# Mutating a nanobody against a DUF3343 protein

The target, a DUF3343 domain-containing protein from Dethiosulfovibrio: MSEKAYALFQTQSDAQRLHRVLREREISHDVSPTPRDLSRSCGMALRFSITEVTAVSRIAESIKVPIEIAKSPDPPRLGKSSSINVPV

The starting nanobody, numbered sequentially along its chain: QVQLQESGGGLVQPGGSLRLSCAASGSTSGILEMGWYRQTPGNQRELVATIYDQGITEYADSLKGRFTISRENAENTVYLQMNSLKPEDTAIYYCKYRKFEPGMLIATYWGQGTQVTVSS

The two are predicted to dock like this:
């Protein structure tokens, strides 16, 4: 079973650039609204299997798109987040 | 460029065990995943098990509990321990390797295959 990760962006232009490259490289992902507990990110995020985090991160670096990776086994919650560290 | 060398296949009686190994040589930086697939005549290759560079593993549902994938971190070698073998496990087993190439392209490499025969 694969958990999901999100790539978060400073701008929508950056998100669209990485999305385009990931499609060209056939890296499975979805366009997703940015999880609400990450209020400083733009509204567009990319969601993909946690198994693709290294591929997505290295591609983003190579095209100079800054990203932040958020990993969550549960959906992000609105408002105050829990401080629970979920063990892998 | 990467060359993959499988070993450990052969003939075994039902209920027996085999350990497959696949060693990667050549340009082995940028490895994203290593895995095992198998193929019987007239069928597509099917997933057996995959291990990712983060250590996450995936198994085909029908094989869980009998097969274990592992890797040696320093040697870019992946292993498949196969226990409680059944005649339906008879197949050619292929090592699969997915890695970055120059220009951040992603390539898939396959080994030549190793025959596993479980004879009743």
């Amino acid at each position: 079973m694969s958990e999901k990760a999100y790539a978060l962006f400073q701008t929508q232009s950056d998100a669209q650039r990485l999305h385009r490259v990931l499609r060209e490289r056939e890296i499975s992902h979805d366009v997703s609204p940015t999880p609400r507990d990450l209020s400083r990110s733009c509204g567009m995020a990319l969601r993909f299997s946690i198994t693709e985090v290294t591929a997505v991160s290295r591609i983003a670096e190579s095209i100079k798109v800054p990203i932040e990776i958020a990993k969550s086994p549960d959906p992000p919650r609105l408002g105050k987040s829990s401080s629970i560290n979920v063990p892998v | 460029q990467v060359q993959l060398q499988e070993s450990g296949g052969g003939l075994v009686q039902p209920g027996g065990s085999l350990r497959l190994s696949c060693a990667a040589s050549g340009s082995t930086s940028g490895i994203l995943e290593m895995g095992w697939y198998r193929q019987t005549p007239g069928n597509q290759r099917e997933l057996v098990a995959t291990i990712y560079d983060q250590g996450i593993t995936e198994y085909a549902d029908s094989l869980k509990g009998r097969f274990t994938i592992s890797r040696e971190n320093a040697e870019n070698t992946v292993y498949l321990q196969m226990n409680s073998l059944k005649p339906e496990d008879t197949a050619i087993y292929y090592c699969k390797y997915r890695k970055f190439e120059p220009g951040m392209l992603i390539a898939t490499y396959w080994g030549q295959g190793t025959q596993v025969t479980v004879s009743s």

The nanobody sits against a mostly helical surface. CDR1 and CDR2 meet the target around Ile50, Thr51, Thr54 and Ala55, while CDR3 reaches from target Glu52 past Arg58, Ile59 and Ser62 to Arg25 and the loop residue Ile27. All structures and binding outcomes here are computed, not measured.

Every mutation is in the nanobody. Each variant is built on and compared with the best design so far, and only improvements are carried forward.

## Tyr52 to Phe, Asp53 to Glu, Arg98 to Lys, Gly103 to Pro

Tyr52 packs against target Thr51, Asp53 hydrogen-bonds to Thr54, Arg98 forms a salt bridge with Glu52, and Gly103 grazes Arg25. What happens when all four change?

The variant is predicted to impair binding and cannot be placed reliably on the target. Even similar side chains may misalign polar contacts, though no single mutation can be blamed.

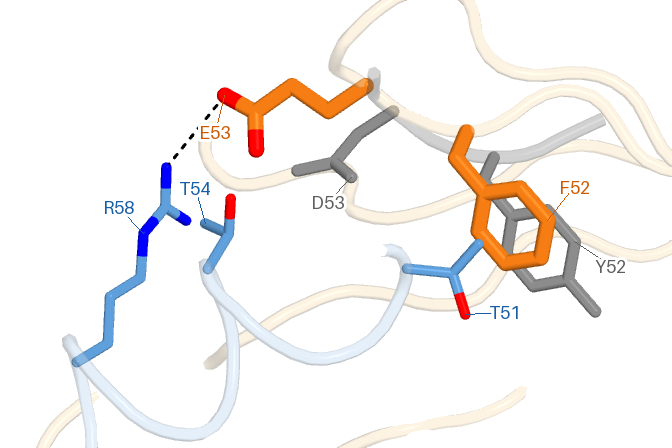
Asp53 to Glu and Tyr52 to Phe near target Thr51, Thr54 and Arg58, with old side chains gray, new ones orange and target residues blue. These views use one predicted model apiece and draw its polar contacts as dashes; the text counts only contacts that most of the models share.

## Phe100 to Tyr

In CDR3, Phe100 rests on target Ala55, Arg58 and Ile59. What does an added hydroxyl do?

It is predicted to impair binding, leaving the docking uncertain. This largely nonpolar patch may offer the hydroxyl neither room nor a partner.

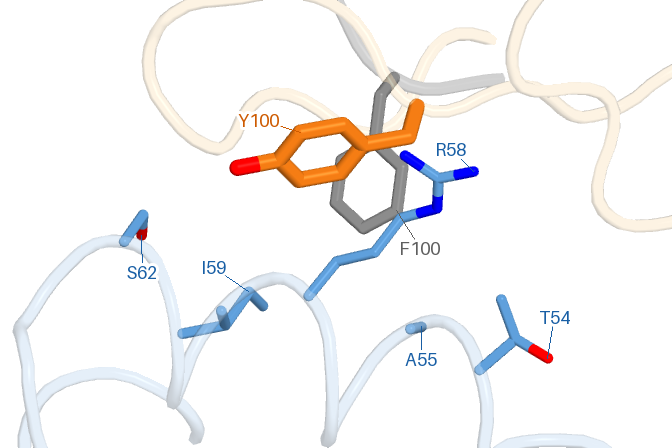
Phe100 to Tyr beside target Thr54, Ala55, Arg58, Ile59 and Ser62.

## Gly30 to Pro, Tyr52 to Lys, Gly103 to Leu, Ile106 to Val

The glycines brush target Arg58 and Arg25, respectively, while Tyr52 lies on Thr51 and Ile106 on Ile27. How does this combination fare?

Predicted binding is impaired, and no dependable arrangement emerges. Lost aromatic and aliphatic packing could contribute, as could stiffer loops.

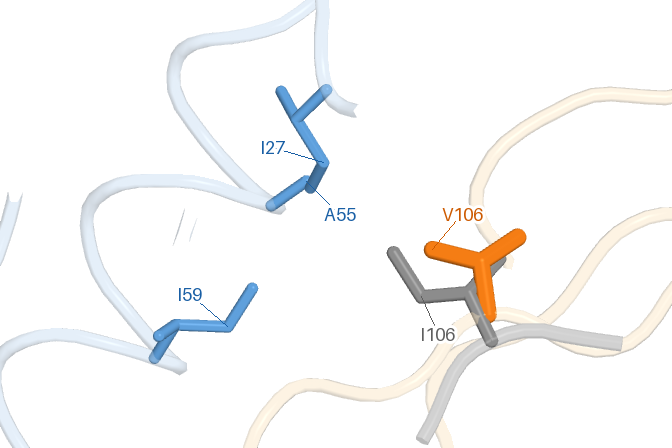
Ile106 to Val, overlaid on the earlier design's pose, with target Ile27, Ala55 and Ile59.

## Asp53 to Leu

Asp53 in CDR2 both packs against and hydrogen-bonds to target Thr54. How does a nonpolar side chain compare?

Leucine is predicted to impair binding, and the nanobody's placement becomes doubtful. Its side chain cannot hydrogen-bond, which suggests that this polar contact matters.

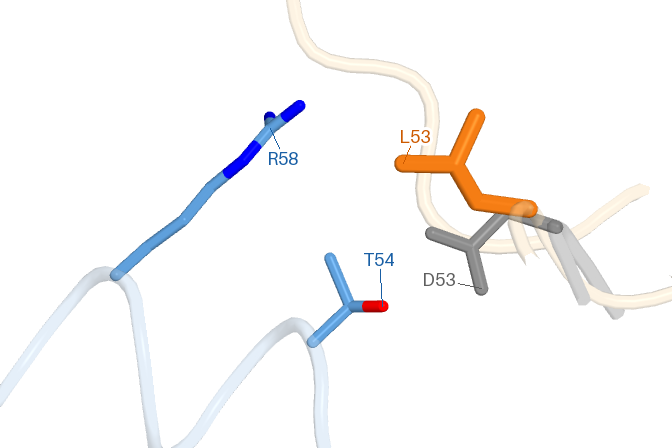
Asp53 to Leu near target Thr54 and Arg58.

## Met104 to Val

Met104 leans on target Arg58 and Ser62 and makes a backbone hydrogen bond with Arg25. What follows from shortening it?

Valine is predicted to improve binding and is kept. The hydrogen bond survives, although the side-chain packing goes. Leu105 and Ile106 now reach target Ile59, and Phe100 trades Ala55 for Ser62. The compact residue may let its CDR3 neighbors settle closer.

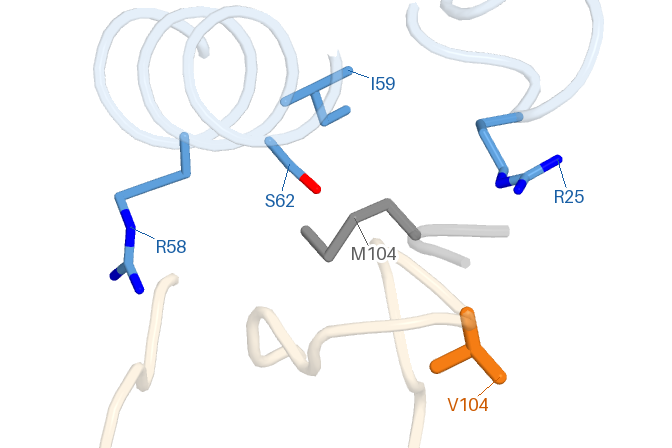
Met104 to Val with target Arg25, Arg58, Ile59 and Ser62.

## Ile51 to Trp, Tyr52 to Lys, Gly55 to Met, Arg98 to Met

Ile51 and Gly55 make no lasting target contact, whereas Tyr52 covers target Thr51 and Arg98 pairs with Glu52. What is their joint effect?

Together they are predicted to impair binding greatly, with no trustworthy docking. Methionine cannot form the salt bridge, and added bulk may distort CDR2.

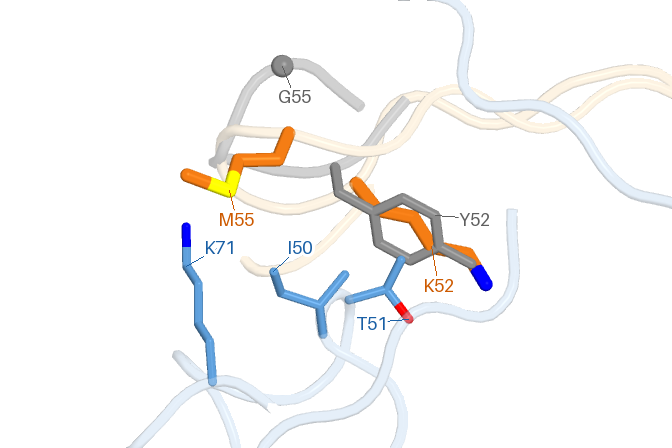
Tyr52 to Lys and Gly55 to Met, overlaid on the earlier design's pose, with target Ile50, Thr51 and Lys71.

## Leu105 to Ile

Leu105 in CDR3 packs against target Arg25 and Ile59. Does moving its branch point matter?

The swap is predicted to impair binding, and the complex becomes uncertain. Branching next to the backbone may suit this loop position poorly.

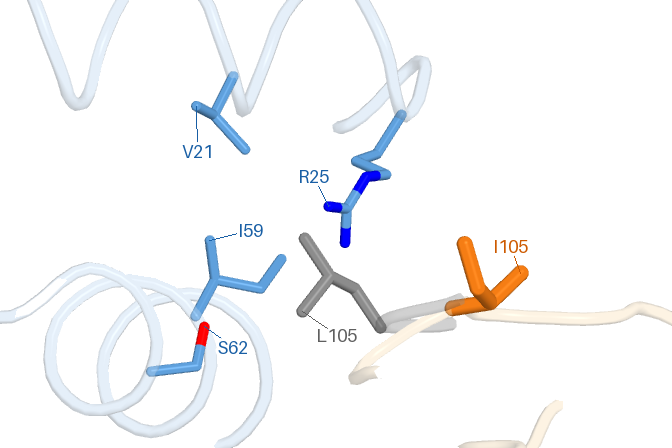
Leu105 to Ile among target Val21, Arg25, Ile59 and Ser62.

## Ile31 to Phe

Ile31 in CDR1 has no persistent contact with the target. What does a ring do here?

Predicted binding improves, so Phe31 stays. It makes no persistent target contact either, leaving the gain unexplained by the interface.

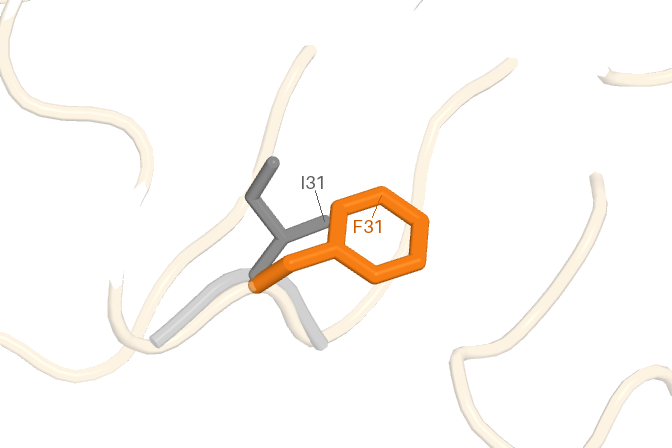
Ile31 to Phe, with no target residue near enough to draw.

## Gly103 to Pro, Leu105 to Lys, Ala107 to Pro

Gly103 skims target Arg25, Leu105 lies against Arg25 and Ile59, and Ala107 makes no lasting contact. How does CDR3 respond?

The trio is predicted to improve binding and is carried forward. The nanobody shifts, and Pro103's backbone hydrogen-bonds to target Ser62. Val104 exchanges its hydrogen bond for packing on target Val21 and Arg25, Ile106 gains Ala55, and Phe100 leaves Ser62. Lys105 only grazes Arg25, and Pro107 stays clear. The prolines may steady the loop, but their contributions are not isolated.

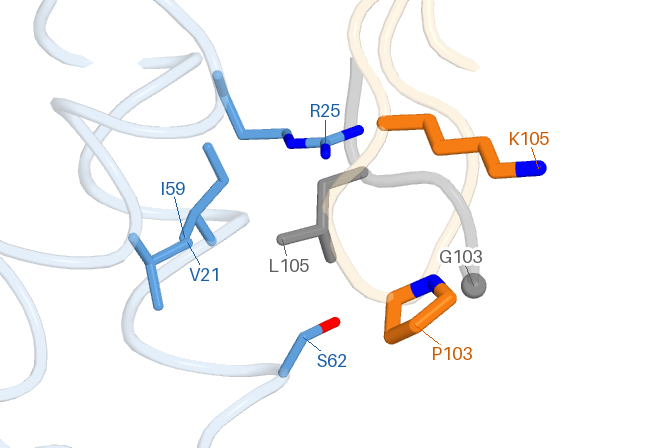
Leu105 to Lys and Gly103 to Pro with target Val21, Arg25, Ile59 and Ser62.

## Glu58 to Lys

The nanobody's Glu58, in CDR2, brushes target Met1 and Thr51. What does reversing its charge do?

Predicted binding is essentially unchanged, so the mutation is set aside. Lysine merely grazes target Ser2, suggesting a peripheral position.

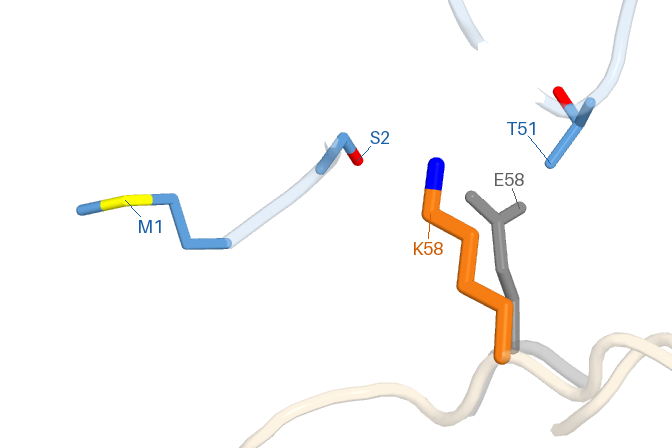
Glu58 to Lys near target Met1, Ser2 and Thr51.

## Leu32 to Ile

Leu32 in CDR1 sits on target Thr54 and Ala55. How does its isomer compare?

Binding is predicted to stay about level, and leucine remains. Ile32 keeps only Ala55. As the nanobody shifts, its Glu58 meets target Ser82 and Ile84, and its Glu33 moves away from the like-charged target Glu52. These changes may offset one another.

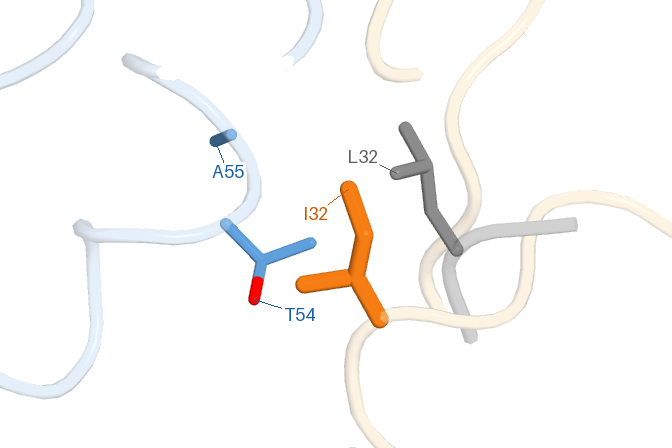
Leu32 to Ile beside target Thr54 and Ala55.

## Gly30 to Asp, Leu32 to Met, Tyr52 to His, Lys105 to Thr

Gly30 and Lys105 lightly touch target Arg58 and Arg25, respectively. Leu32 packs on Thr54 and Ala55, and Tyr52 on Thr51. What comes of replacing them?

The set is predicted to impair binding severely. Yet Asp30 gains a salt bridge with target Arg58, and Glu33 again escapes target Glu52. His52 and Thr105 keep their predecessors' contacts, while Met32 loses Thr54. The contacts do not explain so large a drop.

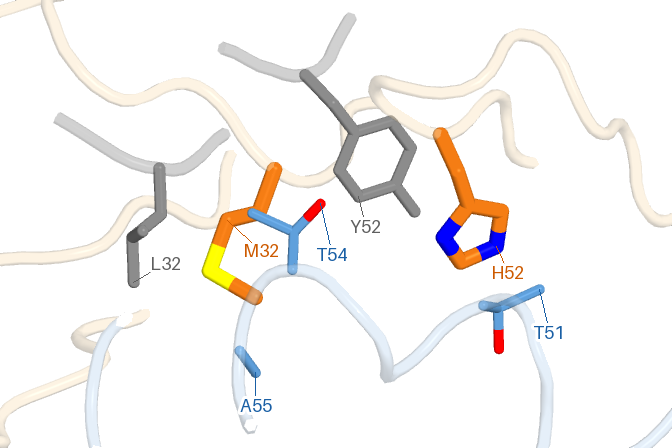
Leu32 to Met and Tyr52 to His with target Thr51, Thr54 and Ala55.

## Glu33 to Asn, Glu58 to Lys, Lys105 to Phe, Thr108 to Ser

Glu33 lies near target Glu52, Glu58 skims Met1 and Thr51, Lys105 grazes Arg25, and Thr108 has no steady partner. How do these mutations combine?

They are predicted to improve binding, and all four are kept. Phe105 packs against target Arg25, and Asn33 removes the like-charge pairing; either could help. Lys58, which made little difference alone, brushes target Thr51, while Ser108 stays out of contact.

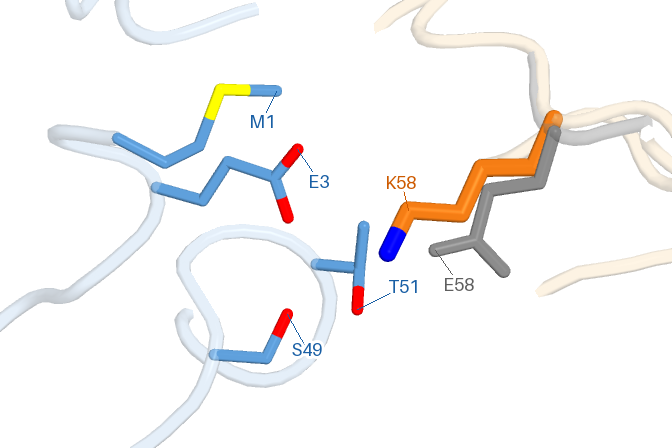
Glu58 to Lys near target Met1, Glu3, Ser49 and Thr51.

## Leu32 to Glu, Val104 to Met, Phe105 to Leu

Leu32 contacts target Thr54 and Ala55, Val104 contacts Val21 and Arg25, and Phe105 shares Arg25. What happens with a new charge and two restored residues?

Predicted binding is heavily impaired, with no reliable placement. Glutamate may suit the patch around target Ala55 poorly, and methionine already fared worse than valine at 104.

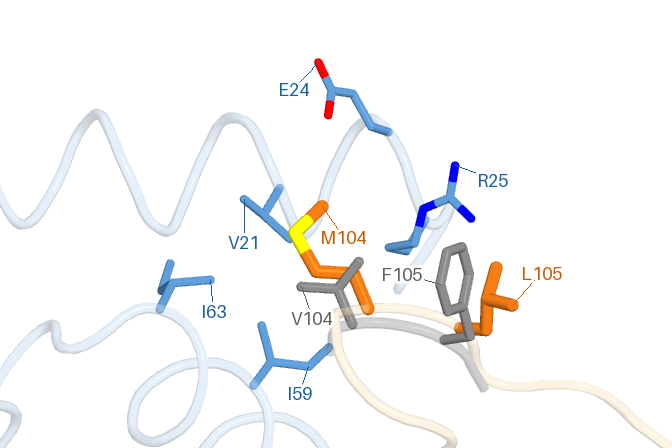
Val104 to Met and Phe105 to Leu, overlaid on the earlier design's pose, with target Val21, Glu24, Arg25, Ile59 and Ile63.

## Asp53 to Gly, Phe100 to Val, Val104 to Thr, Phe105 to Tyr

Asp53 bonds to target Thr54, Phe100 covers Arg58 and Ile59, Val104 meets Val21 and Arg25, and Phe105 lies on Arg25. What do smaller or more polar residues do?

The prediction is sharply impaired binding, without a convincing docking. Losing a hydrogen bond and a ring while adding two hydroxyls probably weakens several contacts at once.

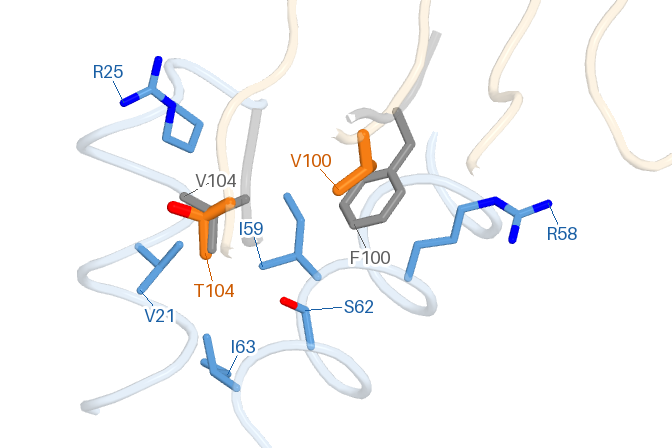
Val104 to Thr and Phe100 to Val with target Val21, Arg25, Arg58, Ile59, Ser62 and Ile63.

## Asn33 to Glu, Gln54 to Asn, Pro103 to Gly, Val104 to Pro

Asn33 has no steady partner, Gln54 now hydrogen-bonds to target Thr54, Pro103 bonds to Ser62, and Val104 packs on Val21 and Arg25. How does this variant fare?

It is predicted to impair binding. Pro104 bonds to target Arg25 through its backbone and packs on Ile59, Ser62 and Ile63, while Ile56 gains target Thr51. However, Asn54 and Gly103 lose their hydrogen bonds, and Glu33 again neighbors target Glu52. Those costs may outweigh the gains.

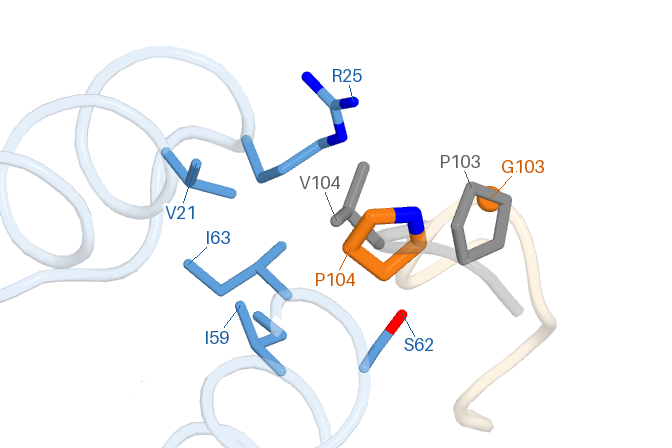
Val104 to Pro and Pro103 to Gly with target Val21, Arg25, Ile59, Ser62 and Ile63.

## The resulting design

The best design overall carries Phe31, Asn33, Lys58, Pro103, Val104, Phe105, Pro107 and Ser108. Its interface is confidently modelled, and it is predicted to bind far better than the starting nanobody.

Its sequence: QVQLQESGGGLVQPGGSLRLSCAASGSTSGFLNMGWYRQTPGNQRELVATIYDQGITKYADSLKGRFTISRENAENTVYLQMNSLKPEDTAIYYCKYRKFEPPVFIPSYWGQGTQVTVSS

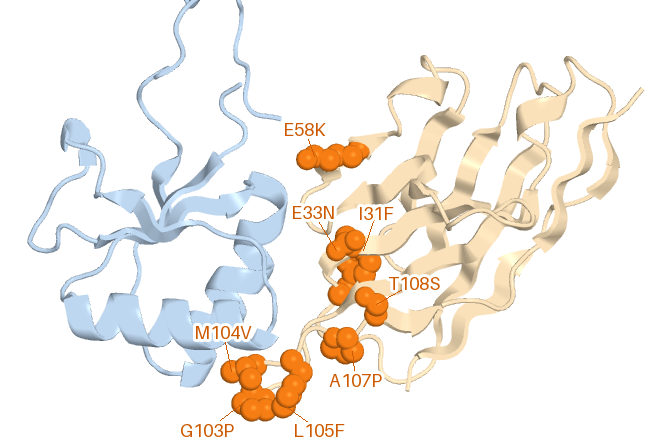
The final complex, with the target pale blue, the nanobody pale orange and side chains that differ from the start as orange spheres.

## What this target wants

The predictions favor a nonpolar CDR3 surface: Phe100 on target Arg58 and Ile59, compact Val104 on Val21 and Arg25, Phe105 on Arg25, and Ile106 on Ile27, Ala55 and Ile59. Leucine or isoleucine at 32 suits target Ala55, and Tyr52 covers target Thr51.

They also favor polar partners around that surface: Asp53 and Gln54 for target Thr54, Arg98 for target Glu52, and Pro103's backbone for target Ser62. Phe31 helps without a steady target contact.

Single mutations argue against tyrosine at 100, leucine at 53, methionine at 104 and isoleucine at 105. More tentatively, since the evidence comes from combined mutations, the predictions disfavor replacing Tyr52 or Arg98, or placing an acidic side chain near target Glu52.